Student: A phenylalanine on a strand of the target, a galectin from Lupinus, lies against a leucine and another phenylalanine from an 89-residue minibinder.

The target is: MAADEQVQVAVFAQTNLDTRIAFNTPLDITASAFKRDFERVHFTCLPNIGEIQVNGLMVKQKSCFYYLPDSLPLKYAFPGTRSTWFIHVEVRHLKNPCTSTKRK

The starting binder is: SKVELMRLGNTIFVMIDNQLYIAFDAETGEPLGELDEDGKFPMILPFASLPDEDAEPVDIEELSEKQKEFVKKAFEKFGLSEEFEKLLQ

Structure prediction before any mutation:
């Protein structure tokens, strides 16, 4: 079935920097691969913030937040029939994004 | 193919088989994003922040005529006019 080879799913991600990005990701993506992909997506969408590094991924289930191990395929963090992935991304700046030292 | 309209804050997303295709401003109908030629869709959600809640489904009937026309044209661009007609039901 050609339709299943590159199945994409919507992801709604928010970070501890209060940034929020919607994008498509492969259904079978692992947490580690998602972290690398998210770093690229975030920089593409928000170059003024500069490069970030993802330190952790969390999902909210039954009112609790759970960190995901790097080897976990993300789909296993979203049990049930919901098609929309809401994920919380813990990031840090790789370097200060300011080319001007007088922000604010 | 399953077509869904989902609202998250002031943004309405059009999804087909769980994949984002189109996003527009819920109040003005202005386009905010669409699936590109490479199959990518990265879109910044507005800084004024979205609630920490799931997207809510939207009926096509809640869209303005301008919004419907935008969605129709976008679906035609992707060769999905039949899917758009299913939304009208």
């Amino acid at each position: 079935m050609a339709a299943d080879e590159q199945v994409q799913v919507a992801v709604f991600a928010q970070t501890n920097l209060d940034t929020r990005i919607a994008f498509n990701t492969p259904l079978d993506i692992t947490a580690s691969a998602f972290k690398r992909d998210f770093e690229r997506v975030h920089f593409t969408c928000l170059p003024n913030i500069g490069e970030i590094q993802v330190n952790g991924l969390m999902v909210k289930q039954k009112s609790c937040f759970y960190y995901l191990p790097d080897s976990l395929p993300l789909k296993y963090a979203f049990p049930g029939t919901r098609s929309t992935w809401f994920i919380h991304v813990e990031v840090r700046h790789l370097k200060n994004p300011c080319t001007s030292t007088k922000r604010k | 193919s399953k077509v869904e309209l989902m609202r998250l804050g002031n943004t309405i997303f059009v999804m087909i088989d769980n994949q984002l295709y189109i996003a527009f401003d819920a109040e003005t109908g202005e386009p905010l994003g669409e699936l590109d030629e490479d199959g990518k869709f990265p879109m910044i959600l507005p800084f004024a922040s979205l609630p920490d809640e799931d997207a809510e489904p939207v009926d096509i009937e809640e869209l303005s005529e301008k919004q419907k026309e935008f969605v129709k044209k976008a679906f035609e661009k992707f060769g999905l006019s039949e899917e758009f007609e299913k939304l009208l039901q």

What surrounds that ring?

Tutor: That is the target's F12, met by binder L8 and F13. Nearby, binder N18, M43 and L45 form backbone hydrogen bonds with target A10, A22 and R20, respectively. Every structure and outcome here is a model's prediction, plausible but unconfirmed by experiment.

Student: With that as the working design, what does L20→R do to the binder?

Tutor: It is predicted to bind much more weakly. Binder L20, on a strand, rests against target A10, A22 and F23, and its backbone hydrogen-bonds to N24. Arginine leaves the model with no reliable placement, probably because a charge suits this nonpolar patch poorly.

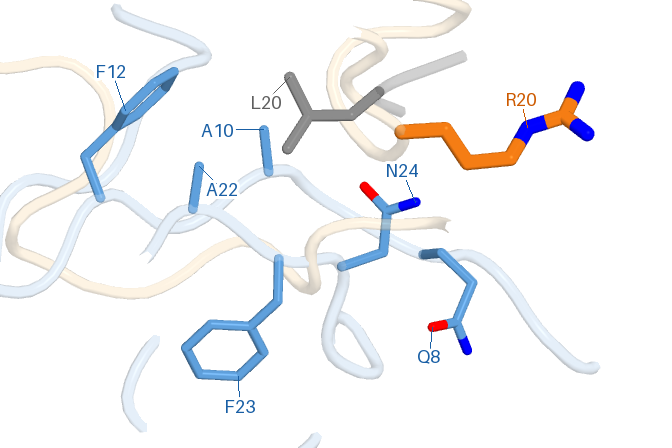
L20→R laid onto the earlier pose near target A10, A22 and F23, with the old side chain gray, the new one orange and target residues blue. These views use one predicted model apiece and draw its polar contacts as dashes; the text goes by what most predictions agree on, which may be fewer bonds.

Student: And L20→K?

Tutor: Predicted affinity is again far lower, and the binding position uncertain. Lysine is slimmer than arginine, but it too puts a charge where leucine offers hydrocarbon. L20 stays.

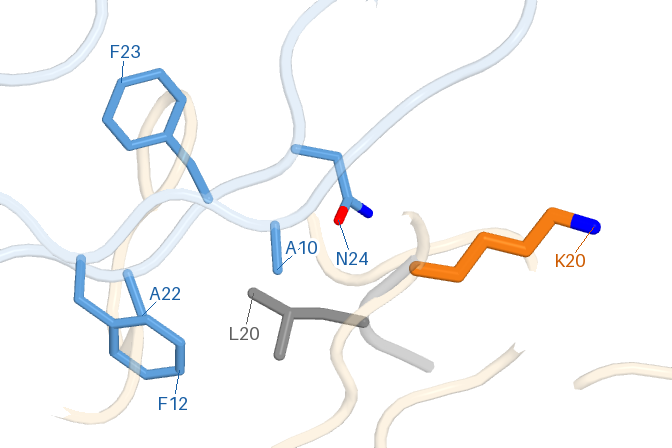
L20→K laid onto the earlier pose near target A10, A22 and F23.

Student: What about L45→D, in a binder loop?

Tutor: That is predicted to be severely damaging. Besides its backbone bond, the leucine lies along target R20 and A22. Aspartate might seem a partner for that arginine, yet no credible complex emerges. The leucine probably uses the hydrocarbon stem of R20, which a short carboxylate would cover poorly.

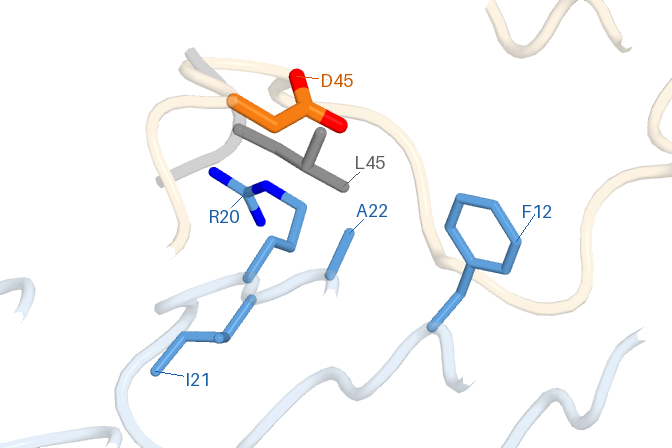
L45→D with target F12, R20, I21 and A22.

Student: How does F13→H fare?

Tutor: The variant is predicted to bind more weakly. Histidine on this binder strand still meets target F12, while binder P42 loses contact with target C45. A smaller, more polar ring may be a poorer partner for F12.

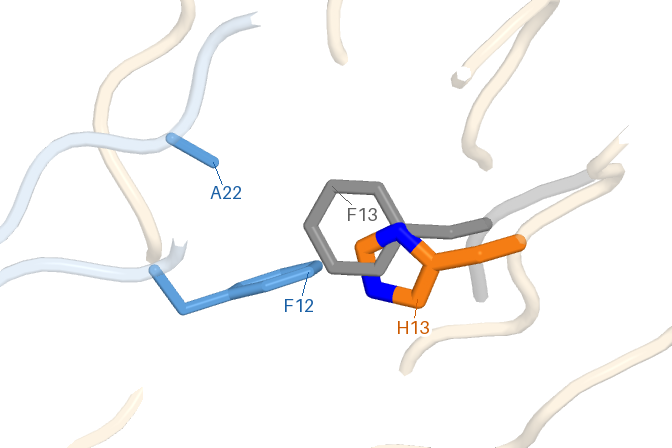
F13→H with target F12 and A22.

Student: What happens with N18→W?

Tutor: Predicted affinity drops sharply. Binder N18 pairs its strand backbone with target A10, and with tryptophan the model cannot settle on an arrangement. The bulky ring may obstruct that close approach.

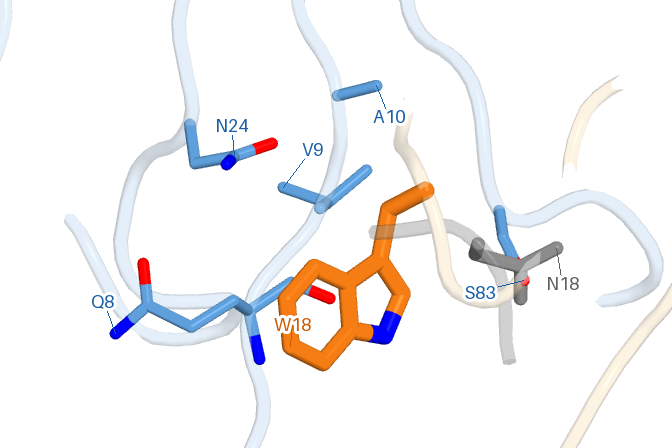
N18→W with target Q8, V9, A10, N24 and S83.

Student: And its neighbour, Q19→R?

Tutor: This variant is predicted to bind more tightly, and it becomes the working design. Glutamine touches target Q8 and N24, whereas arginine keeps only Q8. Elsewhere, binder K40 gains a hydrogen bond to the target's N24 backbone, and binder L45 reaches target F12. The benefit may come from a small resettling, since the arginine shows no salt bridge.

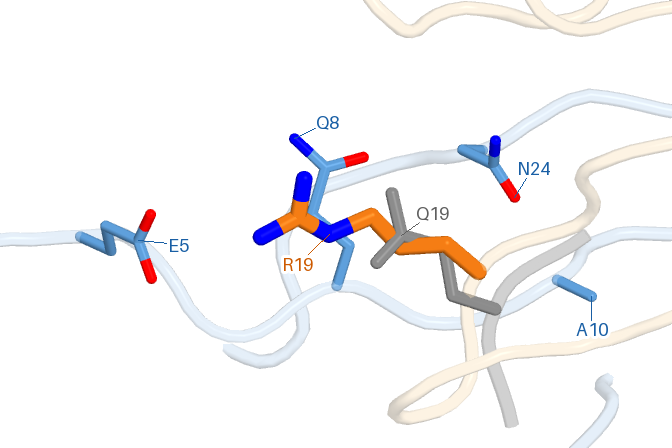
Q19→R with target E5, Q8, A10 and N24.

Student: What does L45→H do from there?

Tutor: It is predicted to bind far more weakly. The leucine now contacts target F12, R20, I21 and A22. Histidine only grazes R20 and loses the backbone bond, although binder F13 picks up target A22. A flat, polar ring seems unable to fill the leucine's place.

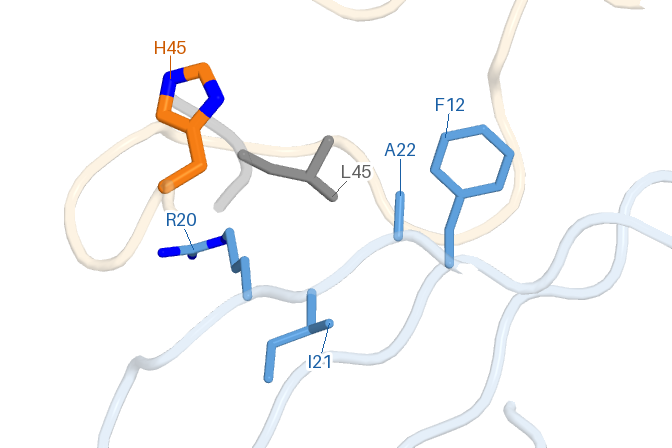
L45→H with target F12, R20, I21 and A22.

Student: How about D52→E?

Tutor: Predicted affinity is higher, so the edit is carried forward. Aspartate in this binder loop has no lasting target contact, while glutamate lies against target F86. The charge is unchanged, so the added reach is the likely help.

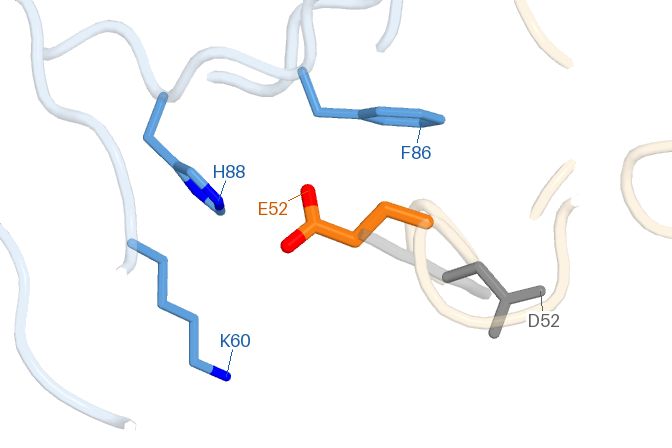
D52→E with target K60, F86 and H88.

Student: And F41→Y?

Tutor: The edit is predicted to be damaging. Either ring on this binder strand only skims target A22, F23 and N24. However, binder L20 loses target A10 and F23, and binder K40 loses its backbone bond with N24. Binder M6, M15 and F47 gain contacts with target T84, F12 and R20, respectively, but apparently do not compensate. The hydroxyl may nudge the binder out of position.

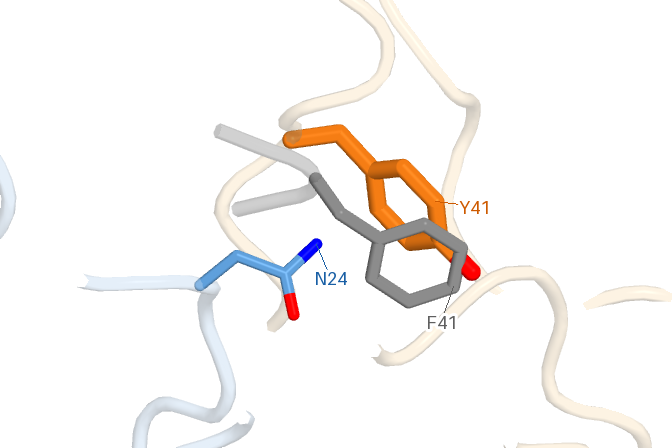
F41→Y with target N24.

Student: What comes of P51→N?

Tutor: It is predicted to be advantageous and joins the working design. Proline makes no steady contact, and asparagine merely brushes target F86. Its neighbours gain more: the backbone of binder L50 hydrogen-bonds to target Q14, and binder E52 forms a salt bridge with target R82. Removing proline's constraint plausibly lets the loop settle closer.

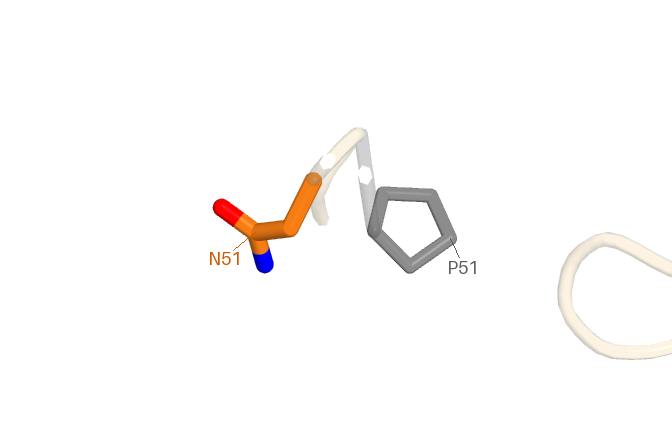
P51→N, with no target residue near enough to be drawn.

Student: What if the charge is reversed, with E52→R?

Tutor: Predicted affinity is about the same, so E52 stays. The salt bridge gives way to like charges close together, but arginine lies against both target R82 and F86. Binder K40 also bonds to the target's N24 backbone, and binder L45 touches target F12. These may offset the loss. Glutamate and arginine both reach F86, suggesting that length matters more than charge here.

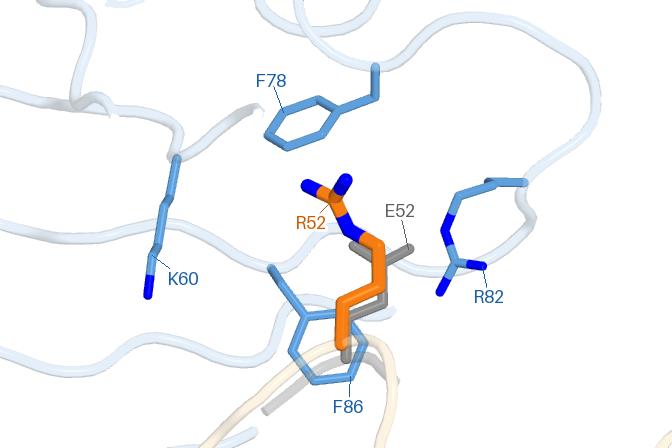
E52→R with target K60, F78, R82 and F86.

Student: What about L20→W?

Tutor: Much weaker binding is predicted. No dependable pose replaces leucine's fit against target A10, A22 and F23. Tryptophan is largely nonpolar, so alongside arginine and lysine it suggests that the spot is selective about size and shape too.

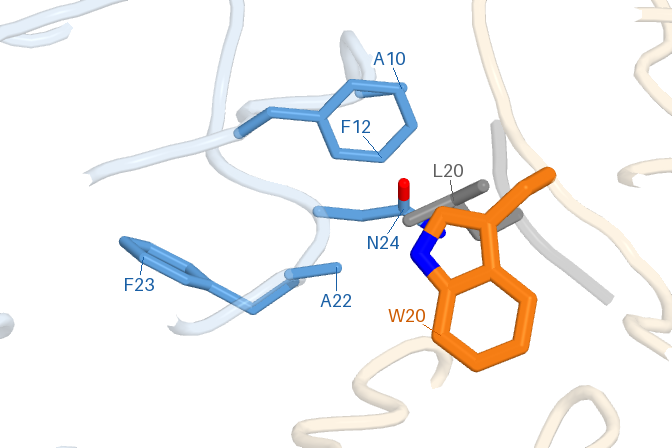
L20→W with target A10, F12, A22, F23 and N24.

Student: And L35→Y?

Tutor: That is predicted to be tolerated, with no clear gain, so it is not kept. Leucine in this binder loop grazes target N24, and tyrosine grazes Q8 as well. This peripheral position seems to have room to spare.

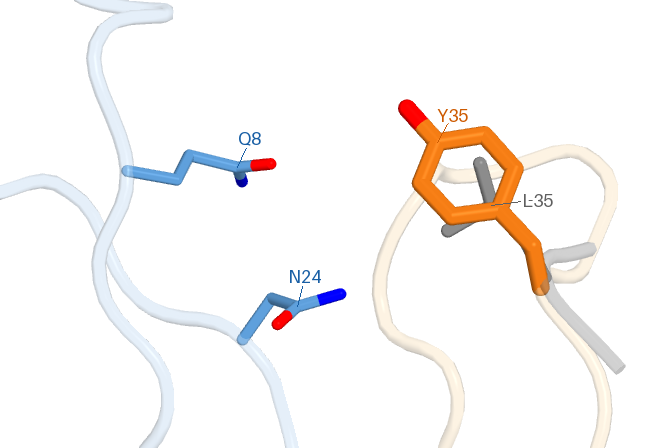
L35→Y with target Q8 and N24.

Student: How does L50→D turn out?

Tutor: Predicted affinity falls. Binder L50 nestles among target F12, A13, Q14, R20 and F86, whereas aspartate holds no steady contact. Binder L45 also loses target I21, and the E52 salt bridge goes, though binder F13 gains target A22. The leucine probably anchors this loop.

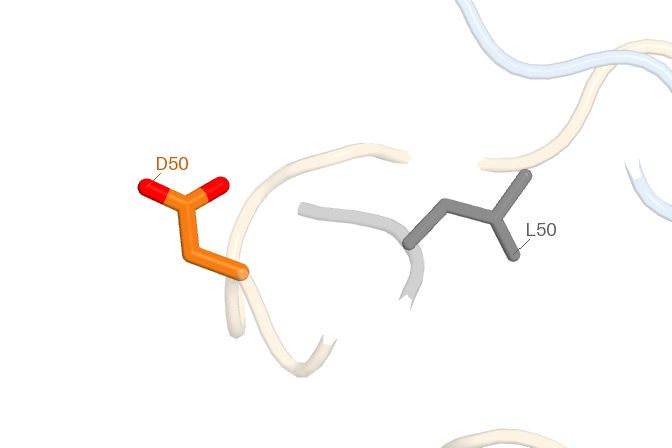
L50→D, with the old binder laid onto the new pose and no target residue near enough to be drawn.

Student: And L45→Q?

Tutor: It is predicted to bind more weakly, though the loss is smaller than with aspartate or histidine. Glutamine keeps the backbone bond to target R20 but gives up leucine's packing against R20, I21 and A22. Binder L50 loses its bond to target Q14, while binder F13 gains A22. All these replacements suggest that the position needs a nonpolar side chain.

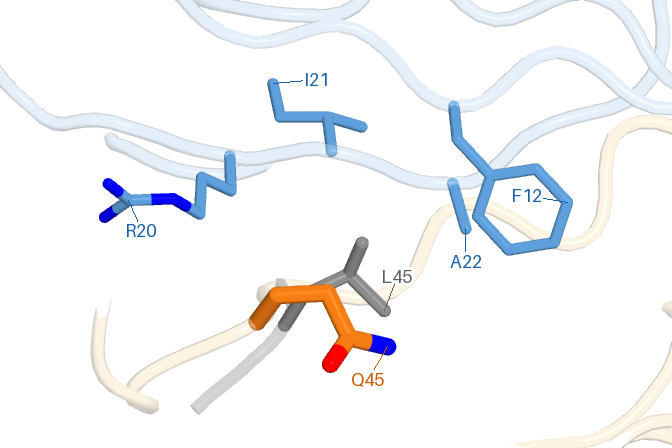
L45→Q with target F12, R20, I21 and A22.

Student: What does I44→P do?

Tutor: Predicted binding is essentially unchanged, and I44 remains. Proline often disrupts strands, but here it keeps isoleucine's contacts with target C45 and L46, presumably because it is also compact and nonpolar. Binder E4 and K40 add hydrogen bonds to target S83 and the N24 backbone, respectively, without evident benefit.

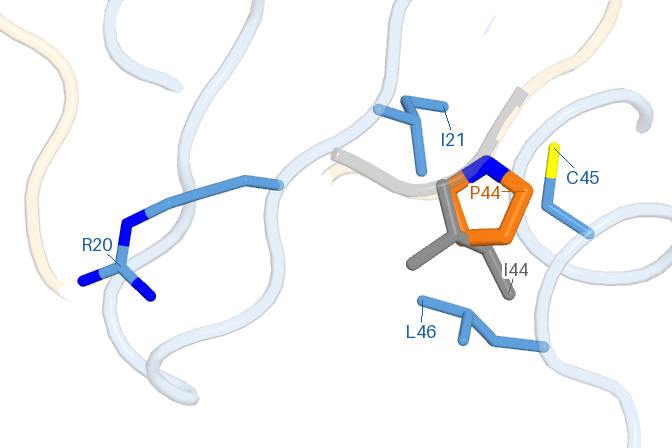
I44→P with target R20, I21, C45 and L46.

Student: And P42→A?

Tutor: The variant is predicted to bind more tightly and becomes the working design. Proline on this binder strand rests against target C45, while alanine only lightly meets A22, F23, V41 and C45. Binder F41 gains target A22, but binder G39 and K40 lose hydrogen bonds to target N24, and K40 loses a salt bridge with target D37. The contacts do not readily explain the gain.

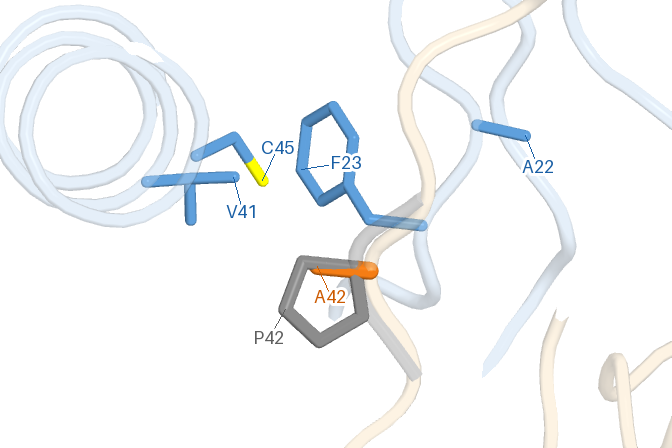
P42→A with target A22, F23, V41 and C45.

Student: Which design is best overall?

Tutor: This last one, which carries Q19→R, D52→E, P51→N and P42→A. Its modelled interface is confident, and its predicted affinity is far higher than at the start.

Its sequence is: SKVELMRLGNTIFVMIDNRLYIAFDAETGEPLGELDEDGKFAMILPFASLNEEDAEPVDIEELSEKQKEFVKKAFEKFGLSEEFEKLLQ

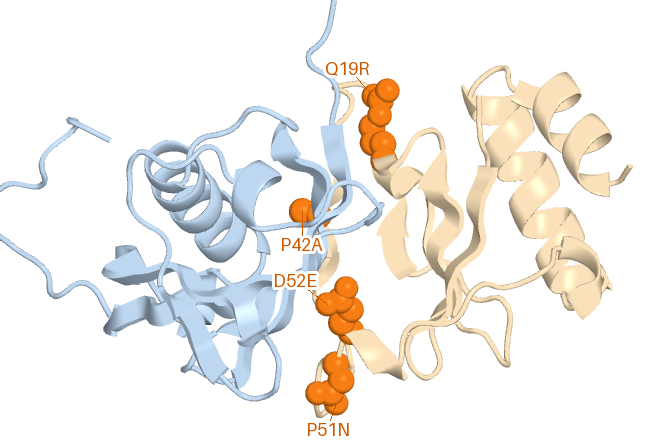
The final complex, with the target pale blue, the binder pale orange and the side chains that differ from the start as orange spheres.

Student: So what does this target want from a binder?

Tutor: The predictions favor backbone pairing with its strands, from binder N18, M43 and L45, surrounded by well-fitted nonpolar side chains. Leucine is preferred at binder 20, against target A10, A22 and F23; at 45, along R20, I21 and A22; and at 50, between F12 and F86. Target F12 is better met by phenylalanine than histidine at binder 13, and target C45 and L46 accept a compact nonpolar residue at 44.

Toward the edges, the predictions favor arginine at binder 19, alanine at 42, asparagine at 51, and a side chain at 52 long enough to reach target F86. They argue against charged or polar replacements for those leucines, tryptophan at binder 18 or 20, and an added hydroxyl at 41.